# Fitting a nanobody to an acidic helical surface

A surface rich in carboxylates poses a chemical problem: its charged groups are well solvated, and a binder that covers them must replace the water it displaces. The site studied here, on a bacterial DUF86 domain-containing protein, is largely helical and mixes such acidic residues with leucines, a tyrosine and some basic side chains.

Target sequence: MSESRIKIEKILQSIEDIEYILDTFNMKLTQAIEDKVVKPAIRMHLVKIAEQFAKLKEENAFKILENFSDQDLRGISAVRNYIAHDYDSVDDHIIEDTIRDDLPRIKHRAEELLKQQF

Starting nanobody sequence: QVQLVESGGGLVQAGGSLTLSCVASGRSLSDYTMGWFRQAPGKEREFVAAISRITGTTNYADSVKGRFTISRDDAKNTVYLQMNSLKPEETAVYYCAASTFFGVYPGARGYAYWGQGTQVTVSS

Co-folded model of the target and the binder:
């Protein structure tokens, strides 16, 4: 089994875990990113997604990475850096924008990769 | 909207085997992660097994590992549960369930579509 395939599967799983959390707690995204219980779980999954992309870059998995836009990859890196500096939820636009806009595109590309290239 | 119909339930002696089938209609099974759940009288519905829509990755409840096998045949739009070495405590209504998630979640909340169930009775 390809190491790159495993990383794409982990990315897809973490995106779905965010969706599952929001559905399970019946929360809108604006509530969830401020909630003391749910916020850490969402942030953990965003970091996990970014770490998988970082590992793909370290492996020089360029044929895999070219399936994702530079904008989306920069966005997920930016949100990881935001979380790593232990910011409070005062300015959550980056987290909200990533989940609302970037993750759906990333999810679609990951699904297509798993269907077509692996 | 996918519709799910289970079959293959019945009475079996302890130690016996049974194969359950779940036929999907309305939509292709290839779009769904498929699961089996069971509910004994007076108990909550519990996870049995699931198989991923993309990778065919499986997940099993610890109580059935090594005895039960989930498989899918997308050409026949059918998912199967092979049950070997059945125990009396596995007497339950068995439900087929479908999810659009990739993940093989062991919780019923991850599954949006459900069959009506098929009764399995394991006698001592």
């Amino acid at each position: 089994m390809s190491e790159s395939r495993i990383k794409i599967e982990k990315i897809l799983q973490s995106i779905e875990d965010i969706e599952y959390i929001l559905d399970t707690f019946n929360m809108k995204l604006t509530q969830a990113i401020e909630d003391k219980v749910v916020k850490p779980a969402i942030r953990m999954h965003l970091v996990k997604i970014a770490e998988q992309f970082a590992k793909l870059k370290e492996e020089n998995a360029f044929k895999i990475l070219e399936n994702f836009s530079d904008q989306d990859l920069r966005g997920i890196s930016a949100v990881r850096n935001y979380i790593a500096h232990d910011y409070d939820s005062v300015d959550d636009h980056i987290i909200e924008d990533t989940i609302r806009d970037d993750l759906p595109r990333i999810k679609h590309r990951a699904e297509e990769l798993l269907k077509q290239q692996f | 909207q996918v519709q799910l119909v289970e079959s293959g339930g019945g009475l079996v002696q302890a130690g016996g085997s049974l194969t359950l089938s779940c036929v999907a209609s309305g939509r292709s099974l290839s779009d769904y992660t498929m699961g089996w759940f069971r509910q004994a009288p007076g108990k909550e519905r519990e996870f049995v097994a699931a198989i991923s829509r993309i990778t065919g990755t499986t997940n099993y409840a610890d109580s059935v590992k090594g005895r039960f096998t989930i498989s899918r045949d997308d050409a026949k739009n059918t998912v199967y549960l092979q049950m070997n070495s059945l125990k009396p405590e596995e007497t339950a209504v068995y439900y087929c369930a479908a999810s659009t998630f990739f993940g093989v979640y062991p919780g019923a909340r991850g599954y949006a579509y459900w069959g009506q169930g098929t009764q399995v009775t394991v006698s001592s």

Residues are numbered sequentially along each chain, not by an antibody scheme. All structures are computed rather than measured, and every verdict on binding is a prediction from a modelled interface.

The nanobody meets the target through CDR2, including positions 53 to 57, and CDR3, including positions 100 to 110. Each mutant is built on and compared with the current lead, initially the starting sequence. Edits always refer to the binder.

## 1. T100I, F101R, F102Y and Y105D

In CDR3, T100 has no steady contact, F101 lies against target E16 and E19, and F102 against target E9 and L12. Y105 hydrogen-bonds to target Q13, E16 and D17 and rests on Y20.

In this mutant, the binder's predicted hold on the target is weaker, and no reliable pose emerges. An aspartate near target E16 and D17 could be repelled, but the edits cannot be judged separately.

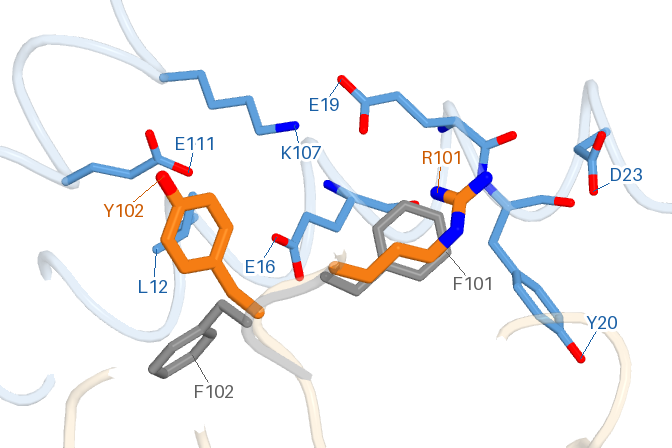
F102Y and F101R are overlaid on the earlier pose near target L12, E16 and E19, with old side chains gray, new ones orange and target residues blue. Here and below, any dashes link polar atoms that lie close in one sampled model; the description keeps to bonds found in a majority of the models.

## 2. T55I

T55, in CDR2, only grazes target R5 and E9. Isoleucine replaces its hydroxyl with hydrocarbon.

The T55I change seems to hurt predicted binding, leaving the placement uncertain. So slight a contact hardly explains this, though a larger, nonpolar group may suit these charged neighbors poorly.

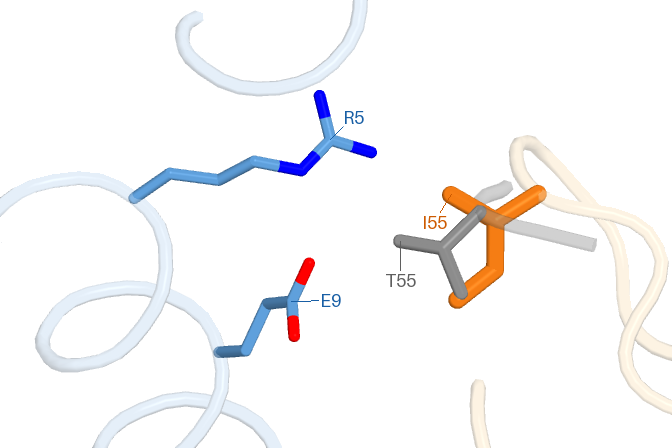
T55I is shown with target R5 and E9.

## 3. F102P and G103P

Both F102 and G103 hydrogen-bond through their backbones to target E16, and the F102 ring covers target E9 and L12.

Bearing these substitutions, the binder is predicted to bind less strongly, with no dependable pose. Proline lacks an amide hydrogen and restricts the backbone, so it probably disrupts the loop's bonding to E16.

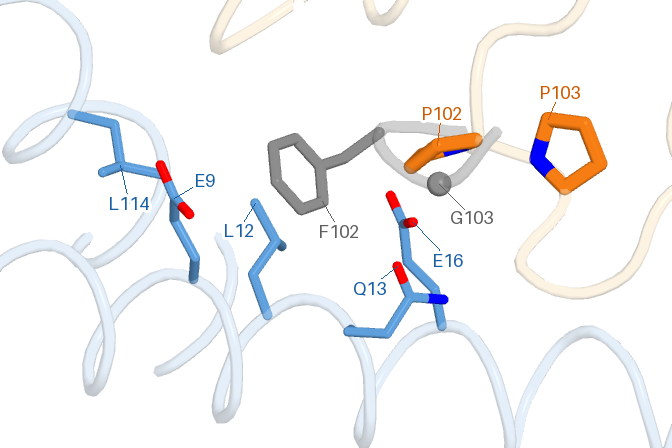
F102P and G103P are superimposed on the earlier pose near target E9, L12 and E16.

## 4. I54L, T55H, F102K and G110L

I54 rests on target L114, and F102 on target E9 and L12. T55 brushes target R5 and E9, while G110 brushes target Y20.

The short version for this mutant: likely worse binding. The model cannot place it with confidence. Losing the aromatic cover over L12 is one plausible cause among several.

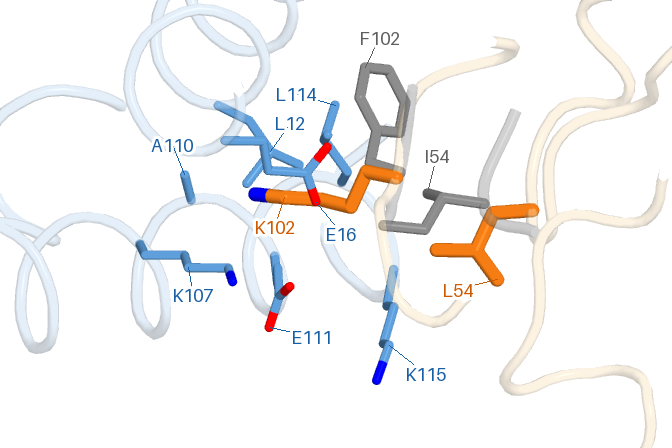
F102K and I54L are overlaid on the earlier pose near target L12, E111 and L114.

## 5. Y105K

Y105 hydrogen-bonds to target Q13 and D17 and to the backbone of E16 and D17, while its ring meets target Y20.

In the Y105K mutant, the predicted interaction is weakened and the pose is unresolved. Lysine complements the local charge, but a flexible chain probably cannot replace a ring that both packs and holds a hydroxyl in position.

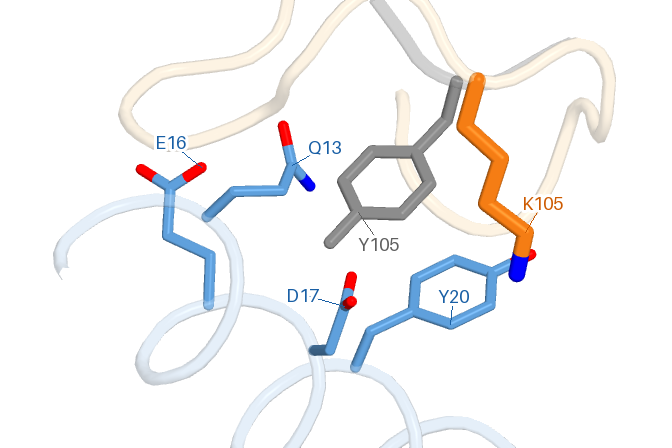
Y105K is superimposed on the earlier pose beside target Q13, E16, D17 and Y20.

## 6. T55W and Y105F

T55 lies at the margin, by target R5 and E9. Y105 bonds to the target around D17, and phenylalanine keeps its ring without the hydroxyl.

The binder's modelled hold is weaker in this mutant, which has no trustworthy pose. Lost hydrogen bonding at 105 could be responsible, as could added bulk at 55.

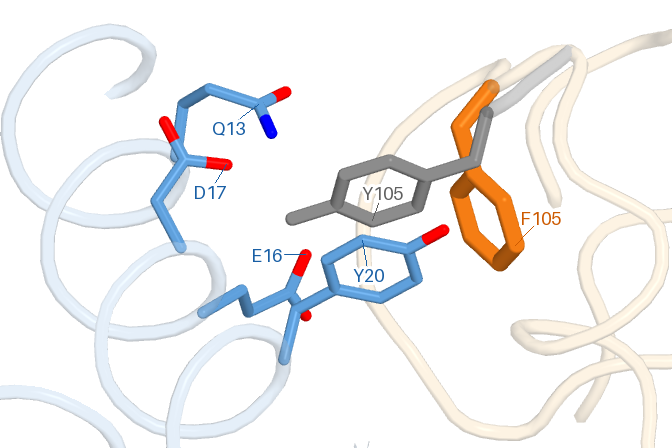
Y105F is overlaid on the earlier pose beside target Q13, E16, D17 and Y20.

## 7. F101E

F101 lays its ring against target E16 and E19.

The F101E change appears to hurt predicted binding, and no clear pose results. It presumably both removes a broad packing surface and puts a carboxylate beside others.

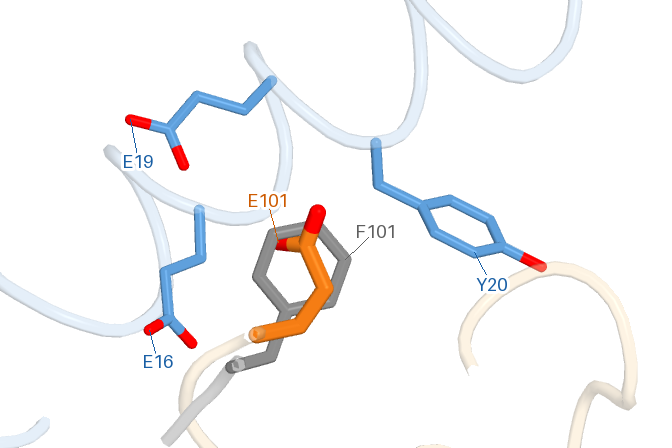
F101E is set on the earlier pose with target E16, E19 and Y20.

## 8. I54R and G110S

I54 makes a nonpolar contact with target L114, and G110 scarcely reaches target Y20.

With these substitutions, the binder is expected to bind less strongly, and its placement is uncertain. Arginine may be a poor partner for L114 and nearby target K115, although the serine's share is unknown.

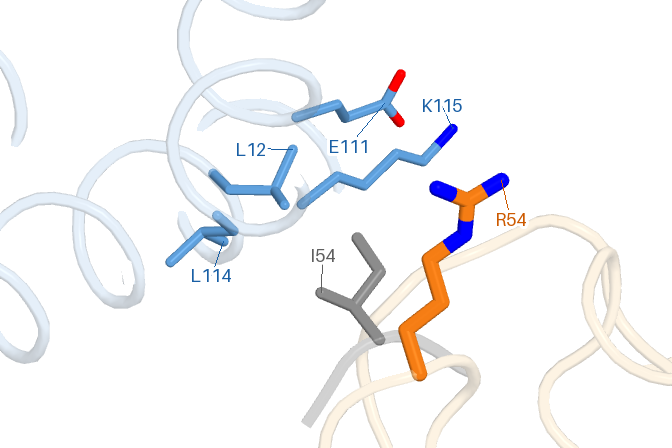
I54R is overlaid on the earlier pose near target E111, L114 and K115.

## 9. R53E

R53, in CDR2, forms a salt bridge with target E111 but also sits near the like charge of target K115.

The short version for R53E: likely worse binding, without a settled pose. Reversing the charge probably turns attraction to E111 into repulsion, which any gain near K115 fails to offset.

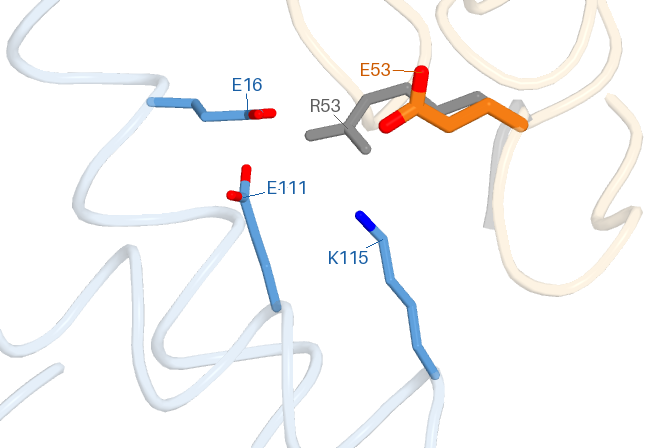
R53E is superimposed on the earlier pose near target E111 and K115.

## 10. F101Y and G103S

F101 contacts target E16 and E19, and G103 bonds to E16 through its backbone. Each edit introduces a hydroxyl.

In this mutant, the predicted interaction is greatly strengthened, and it becomes the current lead. Y101 packs against target E16 and Y20, while S103 keeps the backbone bond and adds a side-chain bond to E16. Elsewhere, binder I54 gains contact with target E111 and K115, R53 is no longer close to K115, and Y105 loses its bond to target Q13. Fuller engagement of E16 plausibly helps, but neither edit can take sole credit.

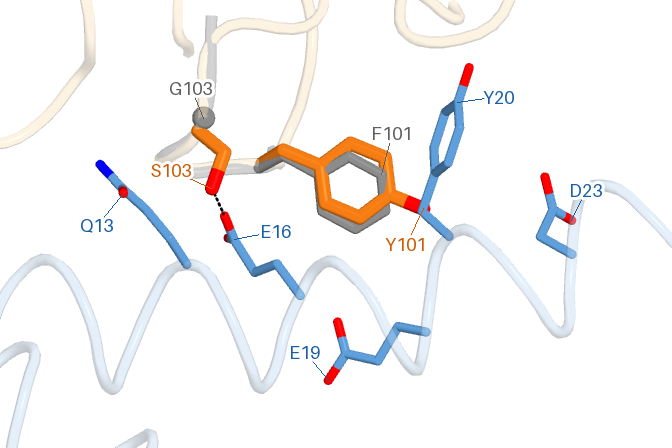
F101Y and G103S are shown with target E16, E19 and Y20.

## 11. Y101R, F102K, S103H and G110L

Y101 rests on target E16 and Y20, and F102 now on E9, L12, Q13 and L114. S103 bonds to target E16, and G110 grazes Y20.

This mutant's predicted hold is far weaker, and no credible pose is found. Positive charge apparently cannot compensate for removing the rings and the serine, though the individual costs are unknown.

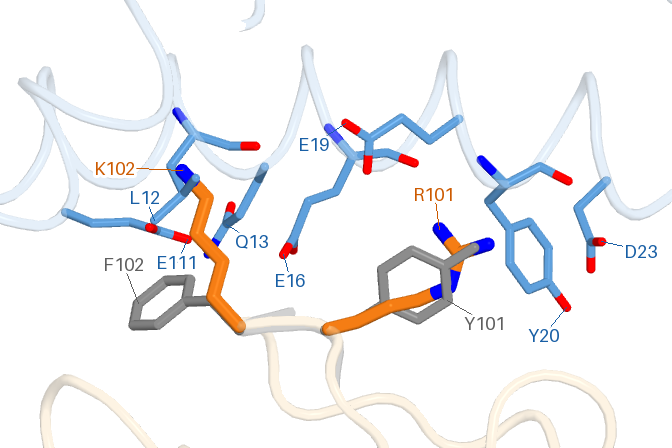
Y101R and F102K are overlaid on the earlier pose near target L12, E16 and E19.

## 12. F102Y

F102 spans target E9, L12, Q13 and L114, with its backbone bonded to E16.

The F102Y change seems to help predicted binding, and this mutant becomes the current lead. Tyrosine retains the backbone bond and the packing on E9, L12 and L114, gives up Q13, and adds a hydrogen bond to E9. Its hydroxyl probably satisfies the carboxylate while the ring covers the leucines. The same edit appears in mutant 1, which shows how a useful change can be hidden in a combination.

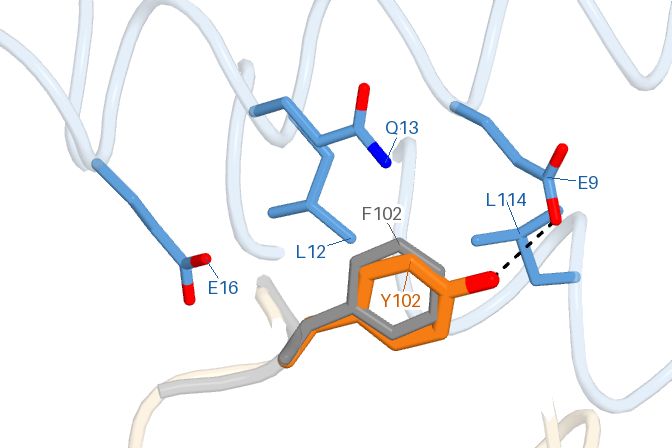
F102Y is shown with target E9, L12, E16 and L114.

## 13. Y101K and Y102H

Y101 lies against target E16 and Y20. Y102 bonds to target E9 and E16 and covers L12 and L114.

Bearing these substitutions, the binder is predicted to bind much less strongly. K101 still touches E16 and forms a salt bridge with target E19, but leaves Y20 and approaches the like charge of target K107. H102 keeps only L12 and the backbone bond to E16. Binder T55 gains a bond to E9, while R53 again nears target K115. The new polar contacts seem a poor exchange for the tyrosines' packing.

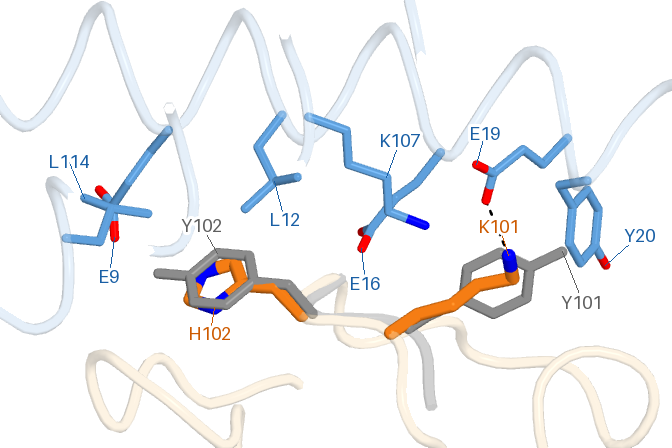
Y102H and Y101K are shown with target E9, L12, E19, Y20 and K107.

## 14. T55V, T100S, Y101S and S103T

T55 now rests on target R5, and T100 just reaches target E16. Y101 packs against E16 and Y20, and S103 bonds to E16.

The short version here: likely far worse binding, with no reliable placement. Serine at 101 offers a hydroxyl without a ring, and threonine may crowd position 103, but neither explanation is tested alone.

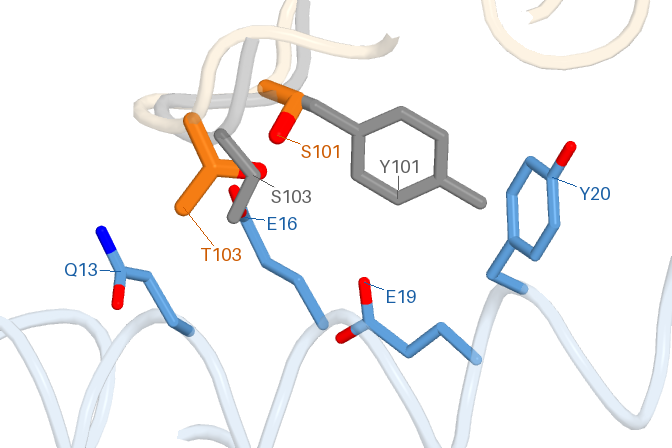
S103T and Y101S are superimposed on the earlier pose near target E16 and Y20.

## 15. Y105L

Y105 packs against target E16 and Y20 and hydrogen-bonds to the D17 side chain and the backbone of E16 and D17.

In the Y105L mutant, the predicted interaction is greatly weakened. Leucine makes no lasting contact with the target. Together with Y105K, this suggests that neither hydrophobicity nor positive charge replaces tyrosine's reach and hydrogen bonding.

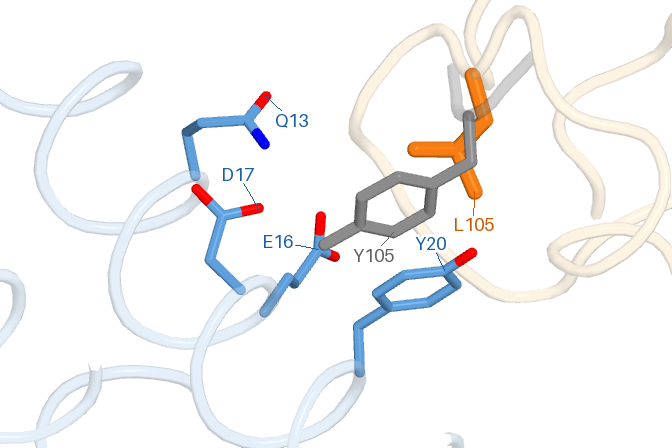
Y105L is shown with target Q13, E16, D17 and Y20.

## 16. I54W, T57S, V104T and G110A

I54 contacts target E111, L114 and K115. T57 grazes target E9, G110 grazes target Y20, and V104 has no steady partner.

The binder's predicted hold is stronger in this mutant, which becomes the current lead. W54 keeps the isoleucine's contacts and adds a bond from its backbone to target Q117. S57 hydrogen-bonds to E9, A110 packs against Y20, and binder T55 gains L114, while T104 still has no steady contact. Several small improvements in fit may add up, but none is isolated.

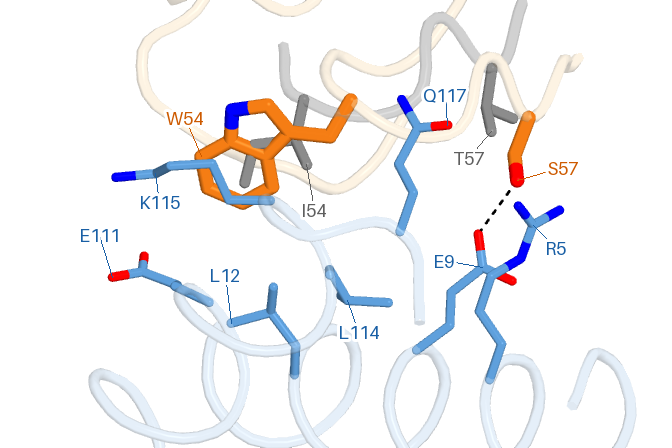
I54W and T57S are shown with target E9, E111, L114, K115 and Q117.

## 17. W54Y, S103N, G107R and R109W

W54 covers target E111, L114 and K115 and bonds to Q117. S103 bonds to target E16, G107 skims Y20, and R109 forms a salt bridge and a hydrogen bond with target D23.

These changes seem to hurt predicted binding. Y54 loses E111 and Q117, and W109 trades D23 for packing on target Y20 and T24. N103 gains bonds to target Q13 and D17 but lacks serine's side-chain bond to E16, and R107 only skims Y20. Binder T55 shifts from target R5 and L114 to M1, and Y102 picks up Q13. The losses may outweigh the gains, though no single cause can be assigned.

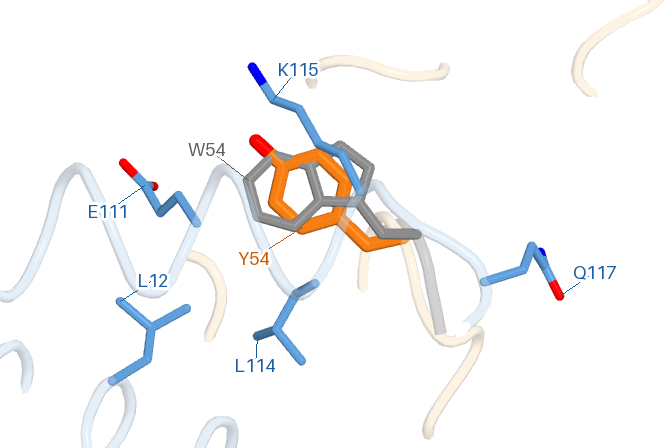
W54Y is shown with target E111, L114, K115 and Q117.

## What the target wants from a binder

Mutant 16 is the best design overall, with a confidently modelled interface and much stronger predicted binding than the start. It carries I54W, T57S, F101Y, F102Y, G103S, V104T and G110A.

Final sequence: QVQLVESGGGLVQAGGSLTLSCVASGRSLSDYTMGWFRQAPGKEREFVAAISRWTGSTNYADSVKGRFTISRDDAKNTVYLQMNSLKPEETAVYYCAASTYYSTYPGARAYAYWGQGTQVTVSS

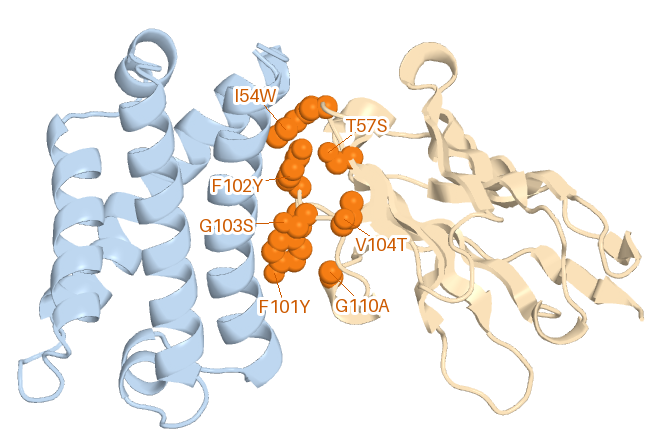
The final complex shows the target in pale blue, the binder in pale orange and side chains that differ from the start as orange spheres.

The predictions favor a CDR3 that combines aromatic packing with hydrogen bonding. Y101 lies on target E16 and Y20, Y102 covers target L12 and L114 while bonding to E9, and Y105 bonds to D17 while resting on Y20. The backbone at 102 and 103 engages target E16, supported by a small hydroxyl side chain at 103. Single edits give the clearest support for tyrosine at 102 and 105.

Around this core, the predictions favor arginine at 53 for target E111 and threonine at 55. Tryptophan at 54 over target L114, serine at 57 by E9, arginine at 109 by D23 and alanine at 110 against Y20 fit the final model, but are tested only in combinations.

They disfavor acidic residues facing the target's carboxylates, prolines at 102 and 103, larger or nonpolar side chains at 55, and exchanging the CDR3 rings for lysine or arginine. On this acidic surface, well-placed rings and hydroxyls are predicted to serve better than added positive charge.